# Side-chain changes in a nanobody against a bacterial PAS domain protein

The starting design is a 118-residue nanobody (VHH) that lies against a bacterial PAS domain-containing protein, using all three CDR loops and one face of its framework.

Target sequence: MTHAAGTTLFAYWDSLRGGRPAPERSDIDPRAIGPILGDTFVLEGDLTGALPYRLAGSRICSLFAREMKGESFTALFTELGRQAFHRGLSDALAAQAGLSLAVTGTSTIGRDVDLEMTLLPLVHRGRLGARMIGTITGTDLPWWIGRDGIAKLEIGALSLLWPTARGAEALAADATIQPRSHAFAAKPALRLIQGGIAS

Starting nanobody: QVQLVETGGGLVQAGGSLRLSCATSGFTIRGSSAGWYRQAPGKERELVASIYSESMIFYADSVKGRFTISRDNAKNTISLEMNSLKPDDTAVYYCNIITFGRGPTENWGQGTQVTVSS

Structure prediction before any mutation:
């Protein structure tokens, strides 16, 4: 059974952080998110650009048909995708927000699957974003998942995920439907990110 | 006592519309992860849509553009507006709410039948 991993992880993350910019890595209790553990990953965020998986759930590993621990999170993005992602991540960290990605995965033999990714900063050793926690899910996974691995990821949209905490930022994030995906994350093809907003 | 009650199911012709509602009692849905799932006979339960906030909503590919999930924290309700219904949408629809108050708690409704005739 597929779970609503992104919304569940974000709800958990938002509840843990309280008024802080983000939870501590040590605040994460796997038992609290047991049903979505297979869709959950943790990245090391203090390296420049690599963002290796520290942990990757079994359903994530099935998407790629291999173990992902130690692999670079961005290795399968296109070059333009990596640039857009790093800009979006930088903006998310500065805004103390999460990041949502709509992504198309393509297998080694050219078969496509649509994926949703959620990426949320954690504090570790005093640094926001020193660890990241996130989810990768597909709601209508095709039959070849687990057999043919995804070999390429193409980002279709990026948007910021605003926590529900109070303050000026919370008031701005309360705008209905307002994607608040900031335009900076929208490259030419990514300007179709209406989906990150027409929520 | 925590309870989830789905309403709004029924029989409808293809192309028609239905609005499902999930009313909750015994807890606030504020801060929860909420979703609608469906299960057709002989198939696994599948996620249809989920919502945390107006800016964080996911839809299954099979329903994008046709279904709209929403939440009203003041009324403690989660809704699913279903348009352009197809026979393939026939299933029991379940409301699911996950809360993180004093610990993680997953809550399911008993389900409501949606039948779309061709």
């Amino acid at each position: 059974m597929t779970h609503a991993a992104g919304t569940t992880l974000f709800a958990y993350w938002d509840s843990l952080r309280g008024g802080r910019p983000a939870p501590e890595r040590s605040d994460i209790d796997p038992r609290a998110i047991g049903p979505i553990l297979g869709d959950t990953f943790v990245l090391e965020g203090d390296l420049t650009g690599a963002l290796p998986y520290r942990l990757a759930g079994s359903r994530i590993c099935s998407l790629f048909a291999r173990e992902m621990k130690g692999e670079s999170f961005t290795a399968l993005f296109t070059e333009l995708g990596r640039q857009a992602f790093h800009r979006g991540l930088s903006d998310a960290l500065a805004a103390q927000a999460g990041l949502s990605l709509a992504v198309t995965g393509t297998s080694t033999i050219g078969r496509d699957v649509d994926l949703e990714m959620t990426l949320l900063p954690l504090v570790h050793r005093g640094r926001l974003g020193a660890r990241m926690i996130g989810t990768i899910t597909g709601t209508d996974l095709p039959w070849w998942i687990g057999r043919d691995g995804i070999a390429k990821l193409e980002i279709g949209a990026l948007s910021l995920l605003w926590p529900t905490a109070r303050g000026a930022e919370a008031l701005a994030a309360d705008a209905t439907i307002q994607p608040r995906s900031h335009a900076f994350a929208a490259k030419p093809a990514l300007r179709l990110i209406q989906g990150g907003i027409a929520s | 006592q925590v309870q989830l009650v789905e309403t709004g199911g029924g029989l409808v012709q293809a192309g028609g519309s239905l609005r499902l509602s999930c009313a909750t009692s015994g807890f606030t849905i504020r801060g929860s992860s909420a979703g609608w799932y469906r299960q057709a006979p002989g198939k696994e339960r599948e996620l249809v849509a989920s919502i945390y906030s107006e800016s964080m909503i996911f839809y299954a590919d099979s329903v994008k553009g046709r279904f709209t999930i929403s939440r009203d924290n003041a009324k403690n309700t989660i809704s699913l507006e279903m348009n352009s219904l197809k026979p393939d949408d026939t299933a029991v629809y379940y409301c699911n709410i996950i809360t993180f108050g004093r610990g993680p708690t997953e809550n399911w409704g008993q389900g409501t039948q949606v039948t779309v005739s061709s």

Every structure and binding effect described here is computed, and none is an experimental measurement. Numbering runs sequentially along each chain, without an antibody scheme.

The interface centers on a helix near the target's N terminus. Binder S33 and S50 hydrogen-bond to it, while Y52, M56, I98 and F100 pack around it. The framework meets the target's first few residues and its T139–D140 loop, where binder E46 and D61 lie close to the like charge of target D140.

## Y59D

The first candidate carries Y59D in CDR2, and predicted affinity decreases sharply. Binder Y59 has no steady contact with the target, yet with aspartate there the model cannot place the nanobody with confidence. Contacts do not explain this; the ring may support the nanobody's own structure.

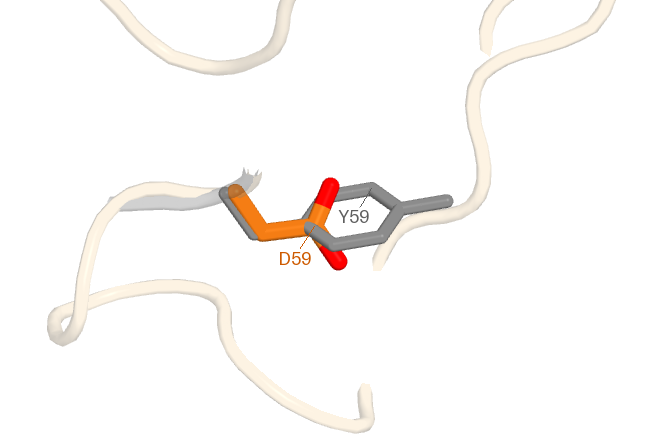
Y59D laid onto the earlier pose, with the old side chain gray and the new one orange; target residues, blue in close-ups, are too distant to appear. Only one of the repeated predictions is pictured each time, with dashes for its possible hydrogen bonds; some don't hold up in repeat predictions, and the text doesn't count them.

## I51G

The predicted effect of I51G is strongly negative. This CDR2 isoleucine only grazes target T7, and the glycine variant has no reliable binding position. Removing a branched hydrophobic side chain may loosen the backbone that presents binder S50 and Y52 to the helix.

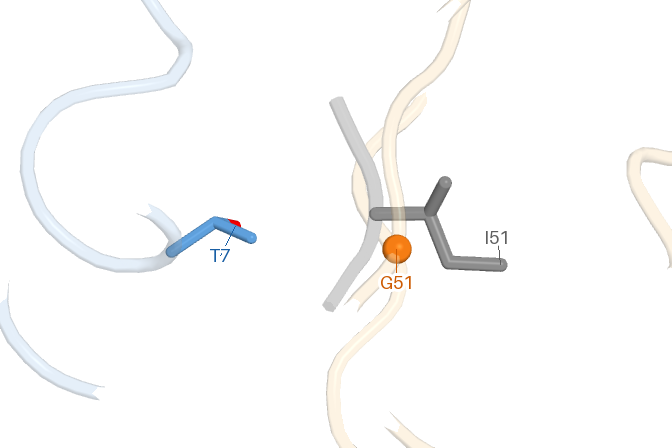
I51G beside target T7.

## M56R

With M56R in CDR2, the nanobody is far less likely to bind, by the model. The methionine rests against target G6, T7, F10 and L161, and no dependable complex emerges with arginine. A charged group is probably a poor match for this largely nonpolar patch.

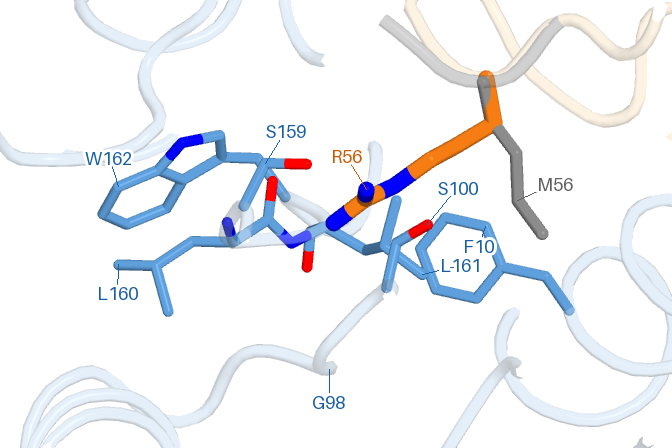
M56R on the earlier pose, near target F10, L160, L161 and W162.

## F58N

F58N is computed to be highly unfavorable. The CDR2 ring lies against target E116, whereas the asparagine variant's placement is uncertain. A small polar amide plausibly cannot replace the ring's broad packing surface.

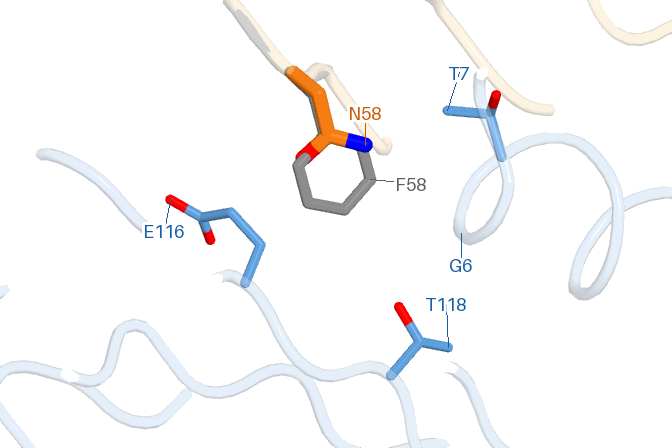
F58N on the earlier pose, with target G6, T7, E116 and T118.

## S33T + Y52F

Predicted affinity decreases steeply with S33T + Y52F. In CDR1, S33 hydrogen-bonds to target T7 and T8. In CDR2, Y52 lies against target F10, A11, D14 and T164 and hydrogen-bonds to D14. Phenylalanine lacks the hydroxyl for that bond, and threonine's extra methyl may crowd the helix. The candidate has no well-defined pose, and either change could be responsible.

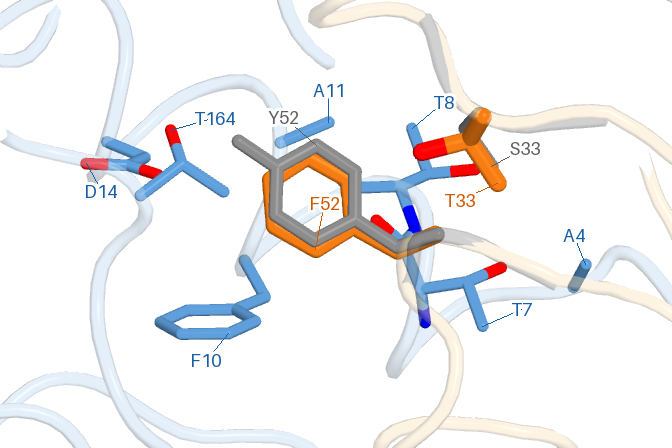
S33T + Y52F on the earlier pose, near target T7, T8, F10, A11 and D14.

## S33D + F100L

For S33D + F100L, the predicted effect is very negative. Aspartate brings a charge to the serine's hydrogen-bonding site, while leucine replaces a CDR3 ring that covers target T8, A11 and Y12. The binding position becomes uncertain, perhaps through buried charge, lost packing or both.

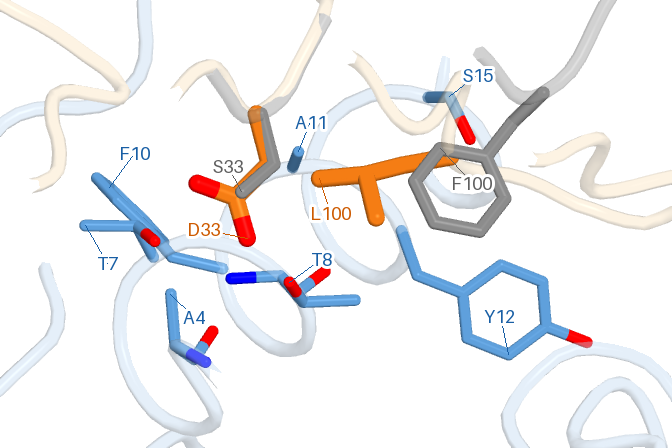
S33D + F100L on the earlier pose, near target T7, T8, A11 and Y12.

## M56I

M56I makes the design much less likely to bind, by the model. Isoleucine remains hydrophobic but gives no trustworthy pose. Taken with the arginine result, this suggests that the patch by target F10 and L161 suits a chain that is both nonpolar and flexible, as methionine is.

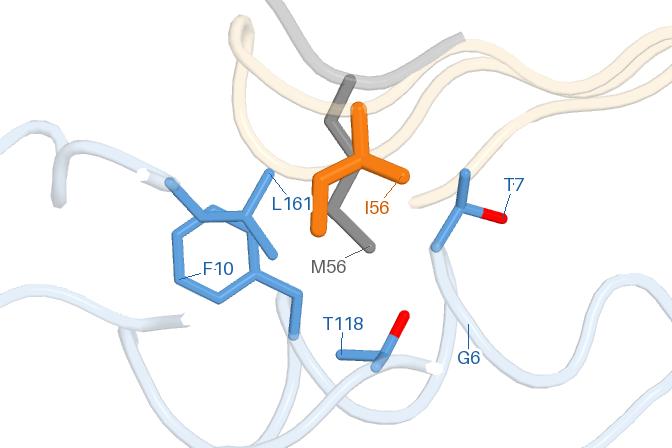
M56I on the earlier pose, with target G6, T7, F10 and L161.

## S33E

The single change S33E is computed to be strongly unfavorable. Serine sits close enough to hydrogen-bond to the backbone of target T8, and with glutamate the model settles on no clear arrangement. A long, charged side chain probably does not fit so near the helix.

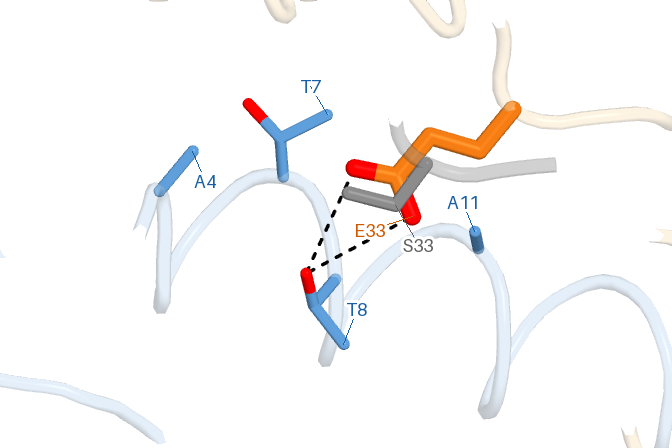
S33E with target A4, T7, T8 and A11.

## F58Y

F58Y brings a large decrease in predicted affinity. It adds only a hydroxyl to the ring beside target E116, yet the complex is no longer reliably modelled. Since asparagine also fares badly, this site seems to prefer a wholly nonpolar ring.

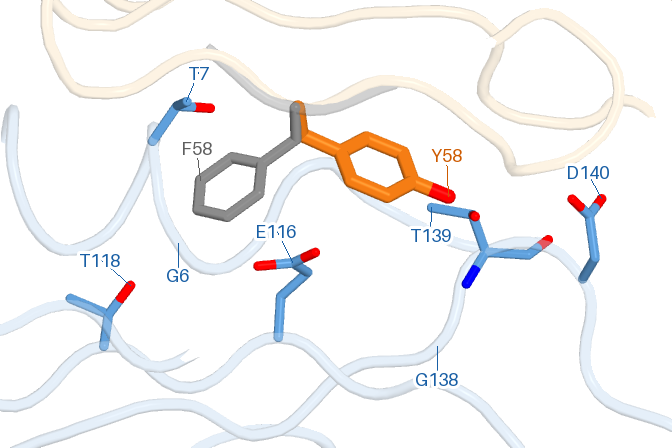
F58Y on the earlier pose, near target E116, T118, T139 and D140.

## Y59E

The Y59E candidate is far less likely to bind, by the model. As with aspartate, the pose is uncertain although the tyrosine has no lasting target contact to lose. Both acids may remove internal support, or add unwelcome charge to a binder segment that already faces target D114 and D140.

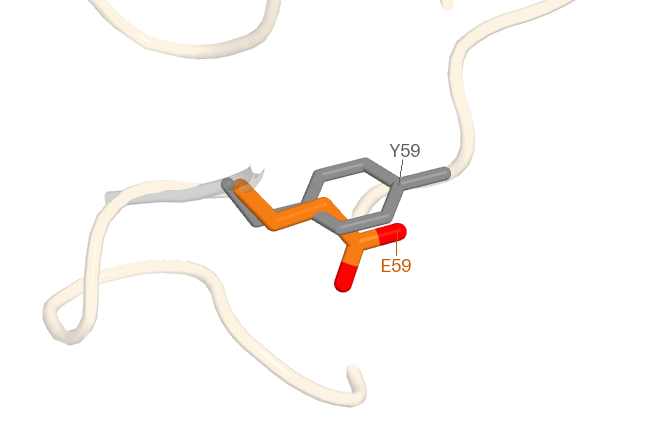
Y59E on the earlier pose, with no target residue near enough to draw.

## Y59A + I98E

Together, Y59A + I98E have a strongly negative predicted effect. Alanine removes the CDR2 ring without adding charge, and glutamate replaces a CDR3 isoleucine that leans on target T8. No convincing pose results. The pairing leaves open whether losing the Y59 ring is harmful by itself.

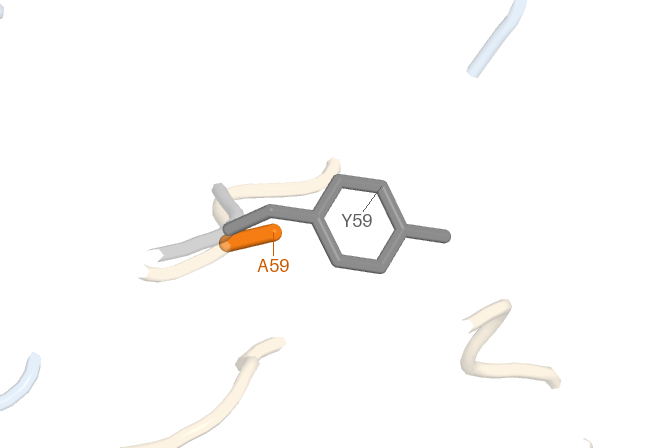
Y59A on the earlier pose, with no target residue within drawing range.

## S32W

With S32W in CDR1, predicted affinity decreases greatly. The serine just brushes target A11, and the tryptophan variant cannot be positioned with certainty. Its bulky indole may crowd the helix or distort the loop that carries binder S33.

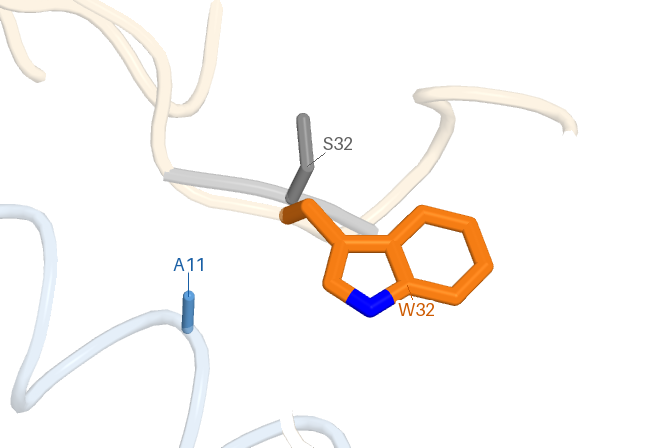
S32W on the earlier pose, beside target A11.

## P104S + E106V

The CDR3 pair P104S + E106V is computed to be very unfavorable. Binder P104 rests on target A32, while E106 makes only glancing contact with target H3 and P35. The new contacts are unknown because the pose is unreliable. Serine may relax the loop and valine removes a charge, but their effects cannot be separated.

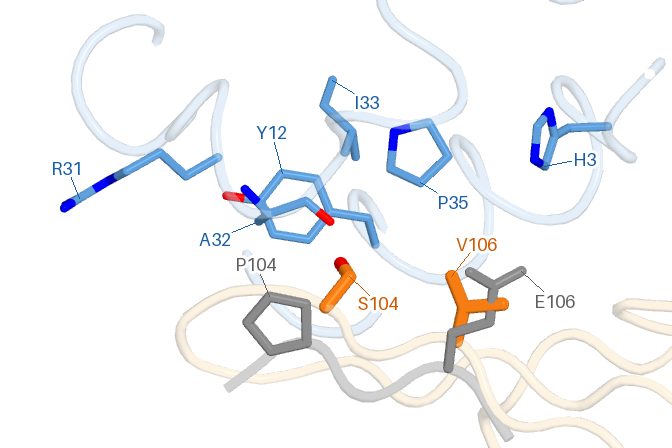
P104S + E106V on the earlier pose, near target H3, A32, I33 and P35.

## P104A

On its own, P104A has a large negative predicted effect. Alanine could in principle offer target A32 a small nonpolar surface, but the nanobody finds no secure position. Alanine and serine both lack proline's backbone constraint, which may hold CDR3 in shape.

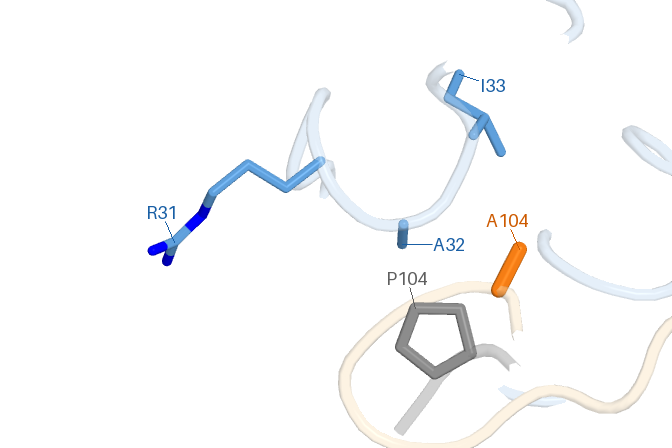
P104A on the earlier pose, with target R31, A32 and I33.

## E54L + F58Y

Combining E54L + F58Y in CDR2 leaves the design much less likely to bind, by the model. Binder E54 scarcely reaches target I197, and the candidate's placement is unresolved. F58Y, beside target E116, is already damaging alone, so this shows only that leucine does not rescue it.

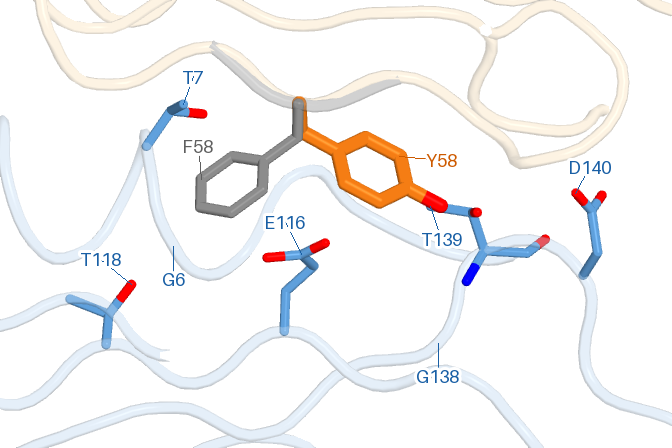
F58Y from this pair on the earlier pose, near target T7, E116 and T139.

## S33L + F58Y

Predicted affinity decreases heavily for S33L + F58Y. Leucine cannot make serine's side-chain hydrogen bonds to target T7 and T8, and no credible complex is predicted. With F58Y also present, the cost of leucine itself is unknown. The starting design remains the best design so far.

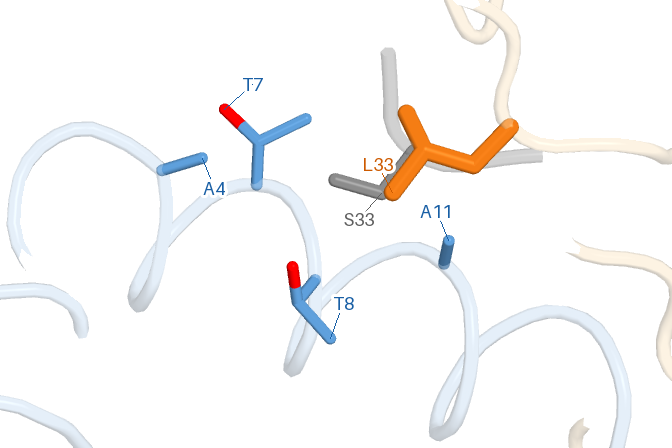
S33L with target A4, T7, T8 and A11.

## S32G

With S32G, predicted affinity increases. Glycine, like serine, only skims target A11, and the new contacts appear elsewhere: binder E44 hydrogen-bonds to the backbone of target M1, and binder F100 reaches target I33. Given the tryptophan result, less bulk or more backbone freedom here may let the loops settle against the target. This candidate becomes the best design so far.

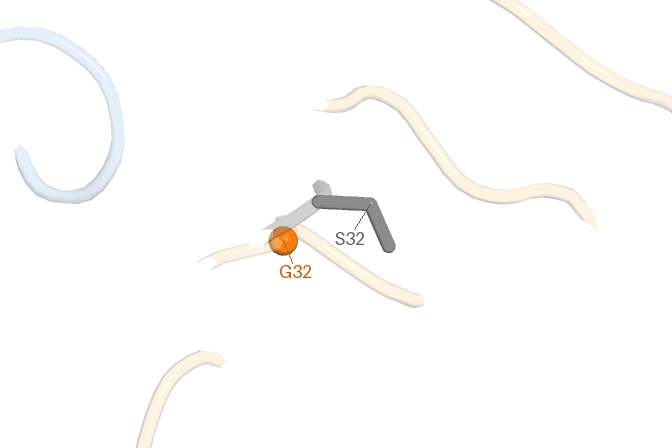
S32G, with no target residue close enough to show.

## S53N + I57V

Added to the S32G design, the CDR2 pair S53N + I57V is computed to be favorable. Binder S53 has no steady target partner, whereas N53 hydrogen-bonds to the backbone of target W162, plausibly because its amide reaches farther. Binder I57, which meets target S199 in the starting design, has no stable contact in the S32G design, and V57 lightly touches target G195.

The pose also shifts, and binder S55 now packs against target L161 and W162. The new hydrogen bond is an appealing explanation, but neither change is tested alone. Both are carried forward.

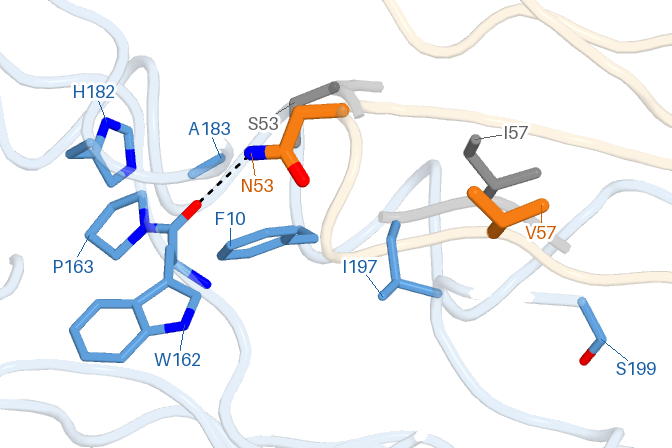
S53N + I57V near target F10, W162, P163, I197 and S199.

## S32G + S53N + I57V

The best design overall carries these three changes. By the model, it is far more likely to bind than the starting design, and its interface is predicted with confidence.

Final nanobody: QVQLVETGGGLVQAGGSLRLSCATSGFTIRGGSAGWYRQAPGKERELVASIYNESMVFYADSVKGRFTISRDNAKNTISLEMNSLKPDDTAVYYCNIITFGRGPTENWGQGTQVTVSS

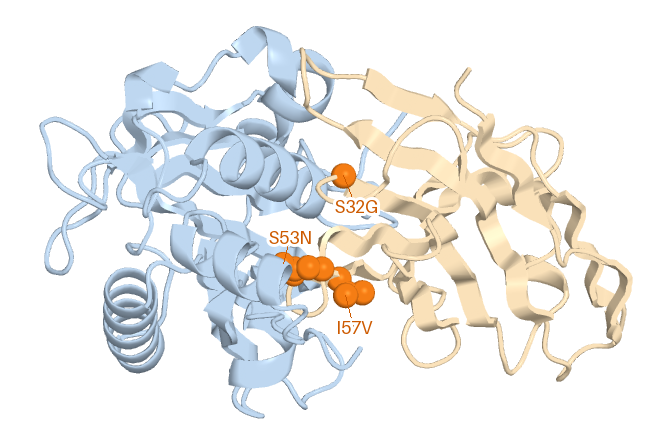
The final complex, with the target pale blue, the binder pale orange and the side chains changed by S32G + S53N + I57V as orange spheres.

## What this target wants from a binder

The predictions favor a close fit around the target helix from G6 to D14. Small hydroxyl side chains at binder positions 33 and 50 supply hydrogen bonds to its threonines, and Y52 offers both a ring for packing and a hydroxyl for target D14. Nonpolar residues surround these bonds: a flexible M56 by target F10 and L161, I98 and F100 over target T8, a plain phenyl ring at 58 by target E116, and P104 at target A32. Single changes support the preferences at 33, 56, 58 and 104. Those at 52, 98 and 100 rest on contacts and paired changes, and that at 50 on contacts alone.

The computed gains come from the margins of this core: glycine at binder position 32, and asparagine at 53 together with valine at 57, a pair that brings CDR2 against target L161 and W162.

The predictions disfavor bulk at binder position 32, a long acidic chain at 33, charge or branching at 56, polar groups at 58 and loss of proline at 104. They also favor keeping I51 and Y59, which hardly meet the target but may support the residues that do.